The target is an HTH luxR-type domain-containing protein from Odoribacter.

Target sequence: MKLLFKSRNNHKNKMENEERTSEIKNSFPEKSHKHSTPENTLKKYNSLQEEKNILLKENEKLISENRRKEGIAEIAQFLFEYHIYTLNTLQSNFAEEQGKNISKQLKKDLQSKILKILLKLDHNFTEQIRKQYPTLSQNNLVLALLLKLNCKIDHIAFIYSATPATIRKRKSRLAKLFCPQNPKNLYEFLTSF

Starting minibinder: PSPVRRMVNAAGRLYESLLDVLERALGESDRELVEELTEAFKGFPEELERIADEIEEEEAAAS

Predicted starting complex, target first:
């Protein structure tokens, strides 16, 4: 609706006829009163659309940068909280059995919380993958992100409480999902966003 | 390894794994912050090791 962004103003429009010029003015002239042509109006519209697209891309970039900074801060807070929990657990005299039960619950909560935090580190990537693969689990989406970051397989395995062999098998399954024609291109695909 | 040492080792590996993720995810504007965080967490494994040593010394003395 490009003409709706112009107010119901009145000029081209009322450019009644002019014979051109006269009116005025002369005025009008080469000297300065050239009425906007259809091609000039289209050029202006196209320029405004280009500016709009640039601003939309900058906004998406800023949102992604803010999410990353939030994720970094939340990872730092998580590490600090985990350190305090570990200090308190080590310095308490609770029974070994009760320490095991608390550790199991904490490990469960840890995996759920940290996976959500990790997705903030690249908001644009995670949103683009969700659009293209809406049924992909959060667990596999985080794995895709960690692979895009080129994280060490040993570290990925530790984050998932799994073996490196298990992570390599999951990586192979993701490669077939994302790149069925050429699974060895997984990293190129993941880094294209 | 003892339960105490398993807990200390798990914490150290968590620090290493997540700090490595941060280093790989940072943008140019984040580098100073991530370096500061890495330095702040640098001493945490050593603190846990000292506490674990104290616990094991107390247990040995009590036997």
């Amino acid at each position: 609706m490009k003409l709706l962004f112009k107010s119901r103003n009145n000029h081209k429009n009322k450019m009644e006829n002019e014979e051109r010029t006269s009116e005025i003015k002369n005025s009008f002239p080469e000297k300065s009163h050239k009425h906007s042509t259809p091609e000039n109006t289209l050029k202006k519209y196209n320029s405004l659309q280009e500016e709009k697209n640039i601003l939309l891309k900058e906004n998406e970039k800023l949102i992604s940068e803010n999410r990353r900074k939030e994720g970094i801060a939340e990872i730092a807070q998580f590490l600090f909280e985990y350190h305090i929990y570990t200090l308190n657990t080590l310095q308490s005299n609770f029974a070994e059995e009760q320490g095991k039960n608390i550790s199991k619950q904490l490990k469960k909560d840890l995996q759920s919380k940290i996976l959500k935090i990790l997705l903030k580190l690249d908001h644009n990537f995670t949103e683009q993958i969700r659009k293209q693969y809406p049924t992909l689990s959060q667990n596999n989406l985080v794995l895709a992100l960690l692979l895009k970051l080129n994280c060490k397989i040993d570290h990925i395995a530790f984050i998932y409480s799994a073996t490196p062999a298990t992570i390599r098998k999951r990586k192979s399954r993701l490669a077939k999902l994302f790149c069925p024609q050429n699974p060895k291109n997984l990293y190129e695909f993941l880094t294209s966003f | 390894p003892s339960p105490v040492r398993r807990m200390v080792n798990a914490a150290g590996r968590l620090y290493e794994s997540l700090l490595d993720v941060l280093e790989r995810a940072l943008g140019e504007s984040d580098r100073e912050l991530v370096e500061e965080l890495t330095e702040a967490f640098k001493g945490f494994p050593e603190e846990l090791e000292r506490i674990a040593d104290e616990i094991e010394e107390e247990e040995a003395a009590a036997s």

All the structures and binding outcomes here were computed, and none was measured.

Round one changed tyrosine 15 to histidine, in the binder's first helix. The tyrosine had packed against the target's Leu79 and His83 and hydrogen-bonded to the latter. Predicted affinity fell sharply, and the starting design remained the baseline. His15 touched only Leu79, and the binder's neighboring Glu16 lost its packing on the target's His155. The shorter ring may have been unable to reach His83, though that need not account for the whole drop.

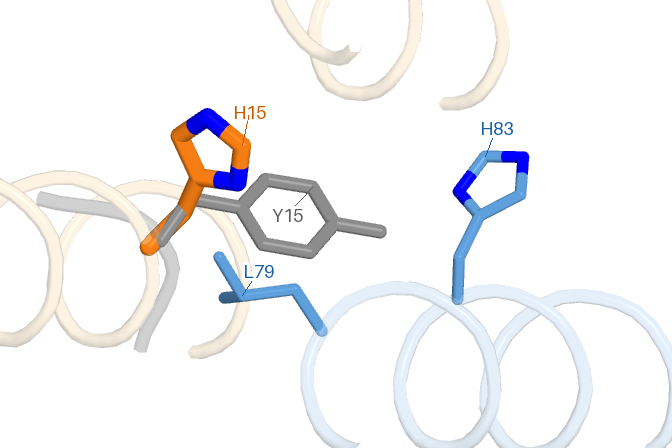
Tyrosine 15 to histidine beside the target's Leu79 and His83, with the old side chain in gray, the new one in orange and target residues in blue. Only one of the repeated predictions is pictured each time, with dashes for its possible hydrogen bonds; the text goes by what most predictions agree on, which may be fewer bonds.

Round two changed leucine 22 to threonine, farther along the same helix, where the leucine lay against the target's Ile72 and Ile75. This variant was predicted to bind less well. Threonine still touched both isoleucines, but it is smaller, partly polar and less at home in a helix, so it probably made a poorer partner for that greasy patch.

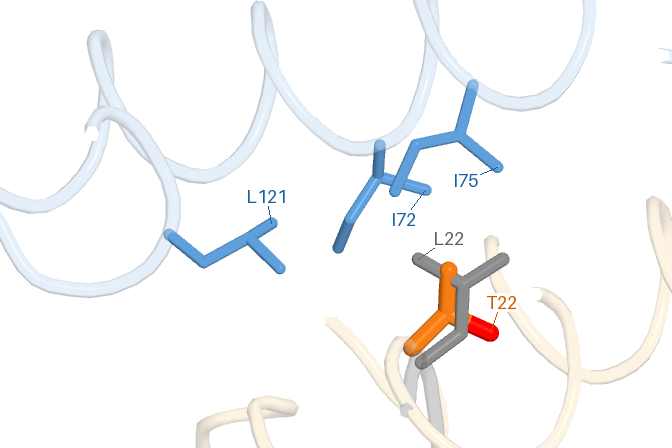
Leucine 22 to threonine, with the target's Ile72, Ile75 and Leu121.

Round three changed leucine 26 to alanine in the loop between the binder's helices. The leucine had only grazed the target's Arg68. With alanine there, the binder was expected to grip more tightly, and this design became the baseline. Ala26 made no lasting target contact itself, but the binder's Tyr15 gained packing on Tyr82, and its Arg24 gained a hydrogen bond to the backbone of Leu149. Trimming a bulky, little-used side chain may have let the nearby helix settle against the target.

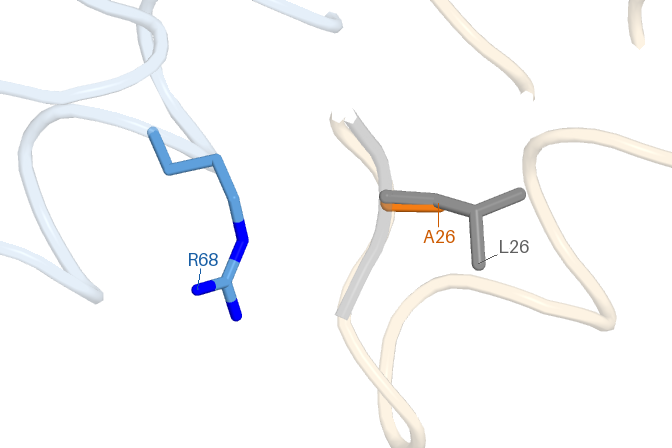
Leucine 26 to alanine, with the target's Arg68.

Round four tried tyrosine 15 to histidine again, now with Ala26 in place. Here the tyrosine packed on the target's Leu79, Tyr82 and His83 and still hydrogen-bonded to His83. Computed affinity was about level with the baseline, and the mutation was not kept. His15 again touched only Leu79, while the binder's Leu14 picked up the target's Phe78. That may have compensated, but the contacts did not clearly explain the contrast with round one. The cost of this mutation apparently depended on the design around it.

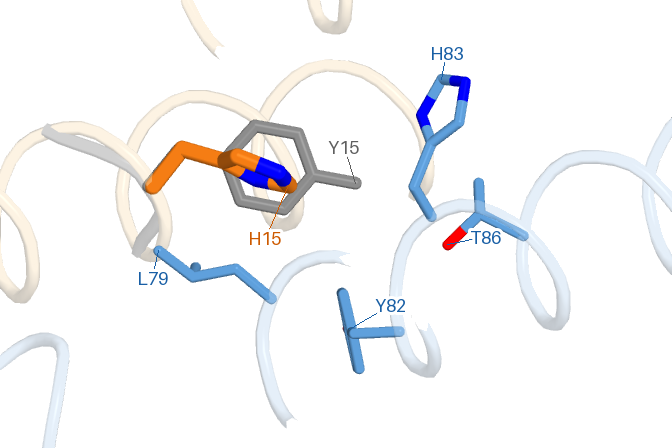
Tyrosine 15 to histidine in the Ala26 design, with the target's Leu79, Tyr82, His83 and Thr86.

Round five moved to the binder's second helix and changed glutamate 47 to asparagine. The glutamate had hydrogen-bonded to the target's His83 and rested on Leu87. Modelled binding stayed much the same, and so did the baseline. The shorter asparagine only brushed His83. Elsewhere, the binder's Val4 gained contact with Leu90 and its Tyr15 lost Tyr82. The glutamate's hydrogen bond seemed dispensable, perhaps because water can readily stand in for such a partner.

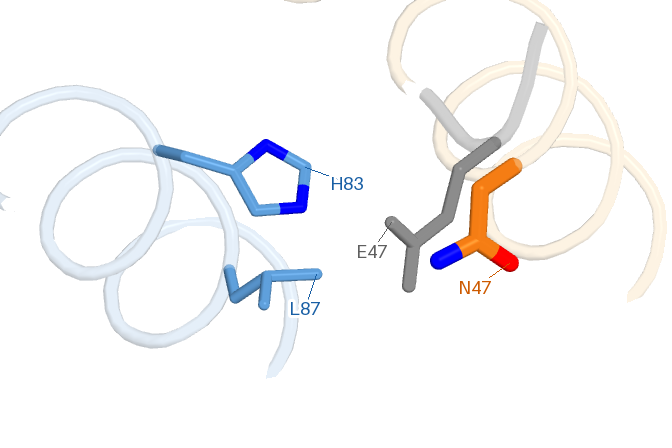
Glutamate 47 to asparagine, with the target's His83 and Leu87.

Round six changed isoleucine 55 to leucine, late in the second helix, where the isoleucine packed on the target's Leu90. The predicted grip was about as tight as the baseline's, so isoleucine stayed. Leucine made the same contact, suggesting that either shape of hydrophobic side chain could serve here.

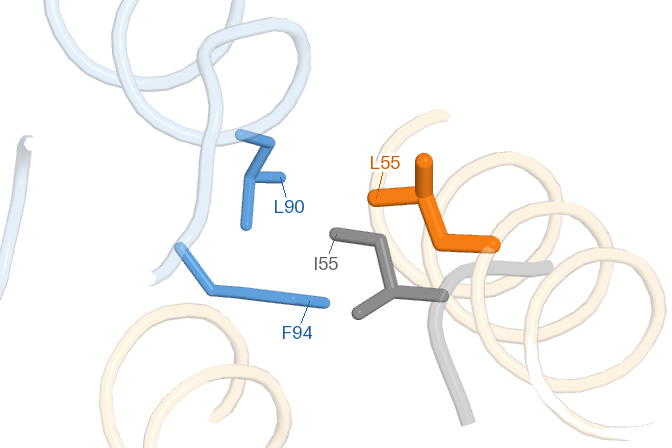
Isoleucine 55 to leucine, with the target's Leu90 and Phe94.

Round seven changed alanine 25 to serine at the end of the first helix. The alanine had sat against the target's Leu121 and Leu149. Predicted affinity rose, and the design carrying Ser25 and Ala26 became the baseline. Serine kept both contacts, while the other end of the helix gained some: the binder's Pro3 met the target's Lys100, Val4 met Ala95, and Met7 met Gly99. Meanwhile, the binder's Leu14 and Ser17 lost Ile159, and its Tyr15 lost Tyr82. A hydroxyl has no obvious advantage beside two leucines, so the benefit may have come from a small shift in how the whole helix lay.

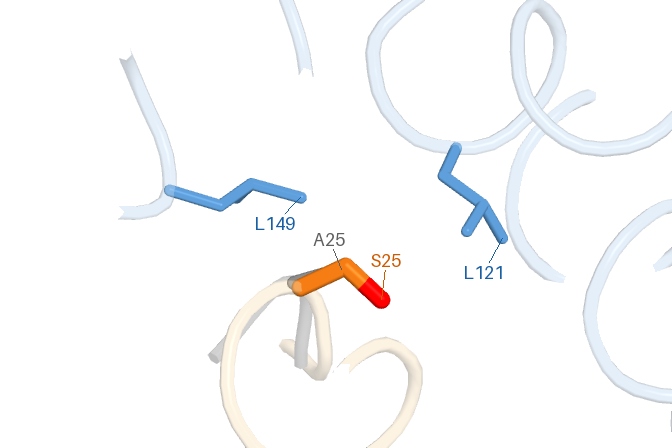
Alanine 25 to serine, with the target's Leu121 and Leu149.

Round eight changed aspartate 30 to asparagine near the start of the second helix. The aspartate had formed salt bridges with the target's Arg68 and Lys69 and packed on Ile72. Binding was predicted to weaken for this variant, and it was set aside. Asn30 still touched Ile72 and hydrogen-bonded to Lys69, but both salt bridges were gone. Since the two side chains are nearly the same size, the missing negative charge was the likeliest cause.

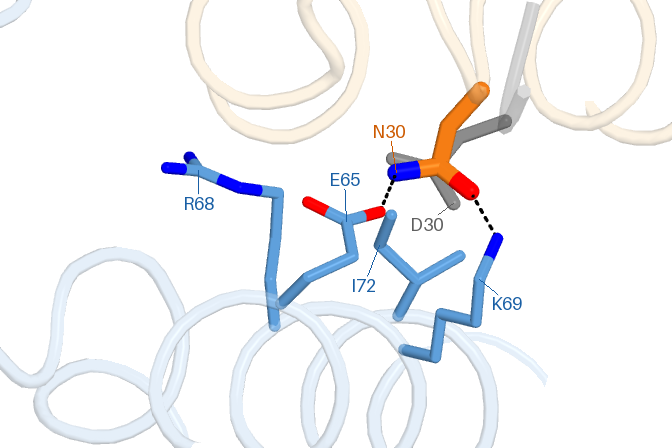
Aspartate 30 to asparagine, with the target's Glu65, Arg68, Lys69 and Ile72.

Round nine changed phenylalanine 44 to tyrosine, at a second-helix position that packed on the target's His83. With the added hydroxyl, the binder was expected to hold on more loosely than the baseline. Tyr44 still lay against His83, but the binder's Pro3, Val4 and Met7 lost the contacts they had gained in round seven, while others formed. The hydroxyl may have nudged the helices out of position, though the local contacts offered no clear explanation.

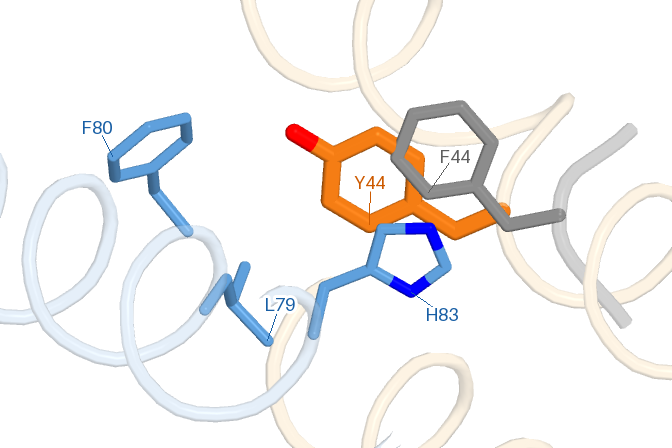
Phenylalanine 44 to tyrosine, with the target's Leu79, Phe80 and His83.

Round ten changed tyrosine 15 to tryptophan. In the current baseline, the tyrosine packed on the target's His83 and hydrogen-bonded to it. Computed affinity dropped steeply, and the mutation was discarded. Trp15 packed on Leu79 instead, and the binder lost contacts along its first helix, from Glu16 to His155, Leu19 to Leu79, and Val21 to Cys151. The larger ring probably disturbed the helix's seating as well as giving up His83, and gains elsewhere did not make up for it.

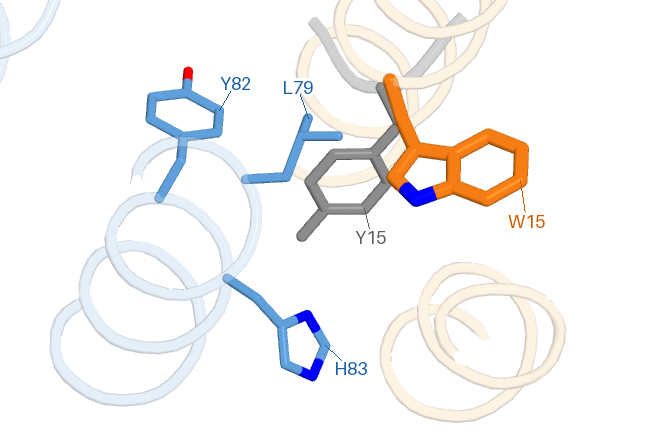
Tyrosine 15 to tryptophan, with the target's Leu79, Tyr82 and His83.

Round eleven changed glutamate 16 to isoleucine in the first helix. The glutamate had both packed against and hydrogen-bonded to the target's His155. The variant was modelled as a weaker binder and was not carried forward. Ile16 hardly reached His155, and contacts near the start of the helix rearranged. An isoleucine side chain cannot form hydrogen bonds, which likely made it a poor match for this polar part of the target.

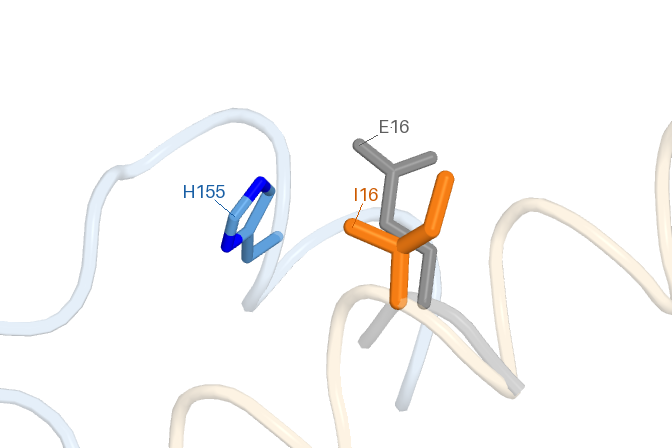
Glutamate 16 to isoleucine, with the target's His155.

Round twelve changed tyrosine 15 to serine, again replacing the residue that packed on and hydrogen-bonded to the target's His83. The predicted grip loosened relative to the baseline, so tyrosine stayed. Ser15 made only glancing contact with Leu79 and His83, its hydroxyl presumably too close to the backbone to do the same job. Tyrosine's combination of reach and shape seemed to suit the site best, although round four had shown that the link to His83 could be lost without a predicted penalty.

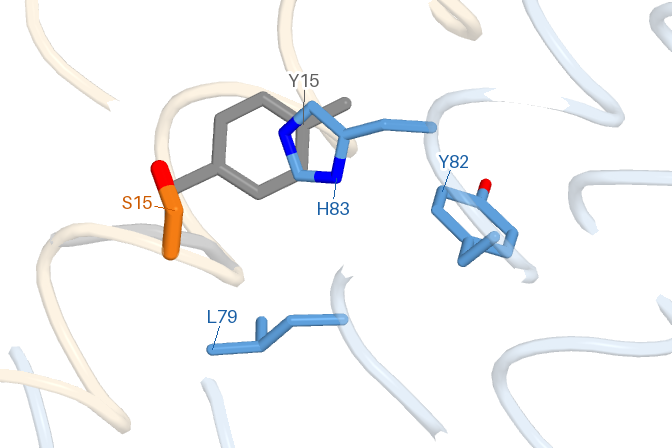
Tyrosine 15 to serine, with the target's Leu79, Tyr82 and His83.

Round thirteen changed leucine 14 to methionine in the middle of the first helix. The leucine had nestled among the target's Phe78, Leu79, Tyr82, Leu106 and Phe158. Predicted affinity went down, leaving the baseline in place. Met14 kept the aromatic neighbors but lost both leucines, and the binder's Pro3 and Val4 also lost contacts. Methionine is hydrophobic too, but its flexible, unbranched chain probably filled the pocket less snugly.

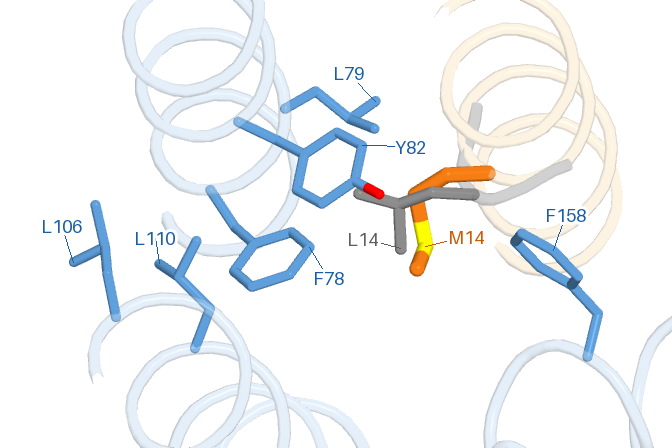
Leucine 14 to methionine, with the target's Phe78, Leu79, Tyr82, Leu106, Leu110 and Phe158.

Round fourteen changed leucine 14 to glutamine, in that same pocket of aromatic rings and leucines on the target. Binding was predicted to deteriorate badly, and leucine was retained. Of the original neighbors, Gln14 kept only Tyr82. Glutamine resembles methionine in length but ends in a polar amide, which is costly to bury without hydrogen-bonding partners. Together, the two variants suggested that the pocket favored both a nonpolar side chain and leucine's branched shape.

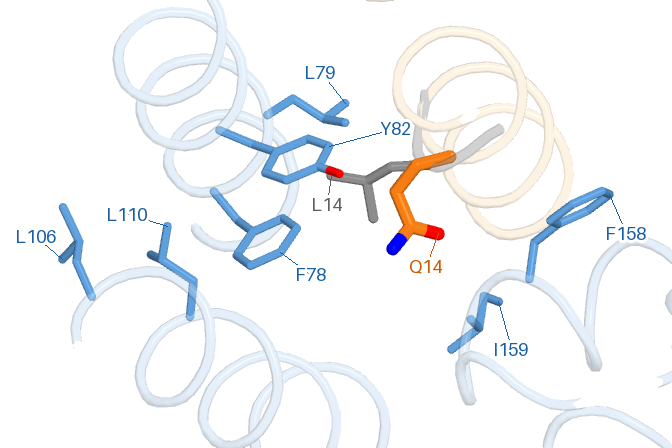
Leucine 14 to glutamine, with the target's Phe78, Leu79, Tyr82, Leu106, Leu110, Phe158 and Ile159.

Round fifteen changed proline 3 to isoleucine at the start of the first helix, where the proline rested on the target's Glu96 and Lys100. The binder was expected to grip about as tightly as the baseline, and the mutation was not adopted. Ile3 kept both contacts and added Gly99, while the binder's Val4 traded Ala95 for Leu90 and its Met7 lost Thr86. Extra hydrophobic bulk probably had little to offer at this charged edge of the site.

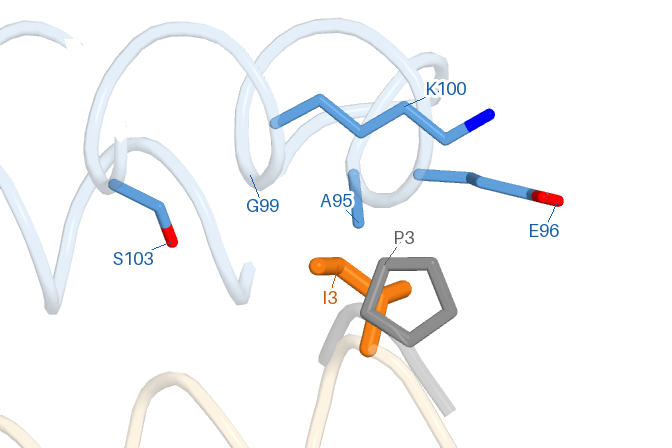
Proline 3 to isoleucine, with the target's Ala95, Glu96, Gly99, Lys100 and Ser103.

Round sixteen changed arginine 13 to phenylalanine in the first helix. The arginine had packed on the target's Phe158. Computed affinity was essentially flat, and the baseline stood. Phe13 touched Asp154 and His155 as well as Phe158, but the binder's Asp20 lost its hydrogen bond to His155 and its Val21 lost Cys151. The gains and losses may simply have cancelled.

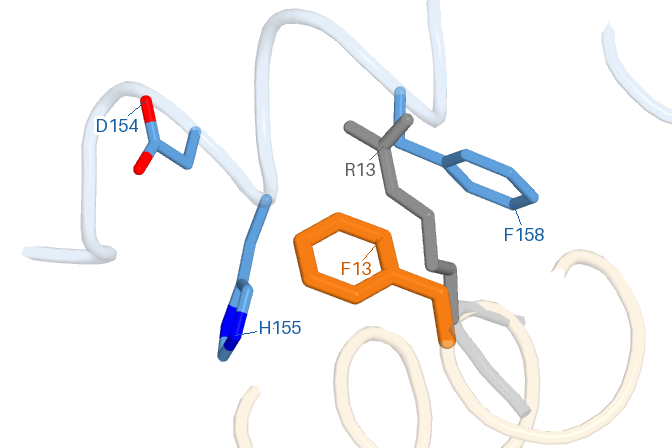
Arginine 13 to phenylalanine, with the target's Asp154, His155 and Phe158.

The best design overall was the one from round seven, combining leucine 26 to alanine with alanine 25 to serine. It was predicted to bind far better than the starting design, and its interface was modelled with confidence.

Final sequence: PSPVRRMVNAAGRLYESLLDVLERSAGESDRELVEELTEAFKGFPEELERIADEIEEEEAAAS

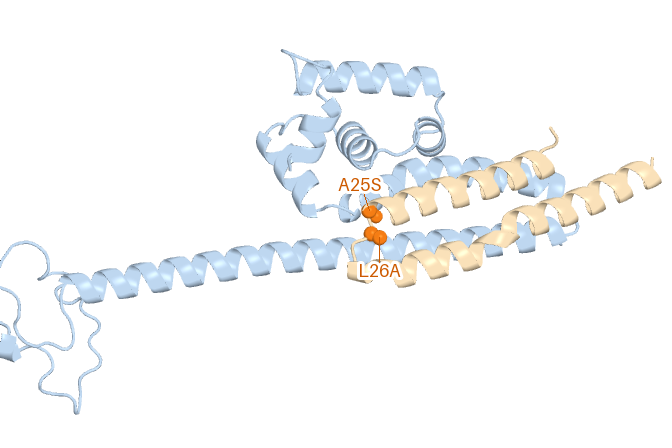
The final complex, with the target in pale blue, the binder in pale orange, and the changed side chains, Ser25 and Ala26, as orange spheres.

For this target, the predictions favor a hydrophobic core flanked by well-placed polar groups. The binder's position 14 did best with leucine, reaching into the pocket around the target's Phe78, Tyr82 and Phe158. They also favor leucine at 22 against Ile72 and Ile75, tyrosine at 15 and phenylalanine at 44 beside His83, glutamate at 16 for His155, and negatively charged aspartate at 30 for Arg68 and Lys69. The binder's Met7, Leu18, Phe41 and Leu48 added packing, and its Arg24 hydrogen-bonded to the target's backbone, though none of these was varied.

Both predicted gains came from small residues where the first helix turns into the loop, serine at 25 and alanine at 26, and both appeared to act indirectly. Positions 3, 13, 47 and 55 each tolerated the one substitution tried, with no predicted benefit even when it touched more of the target. The predictions argue against polar side chains at 14 or 22, a much larger or smaller residue at 15, an added hydroxyl at 44, a greasy residue at 16, and loss of the charge at 30.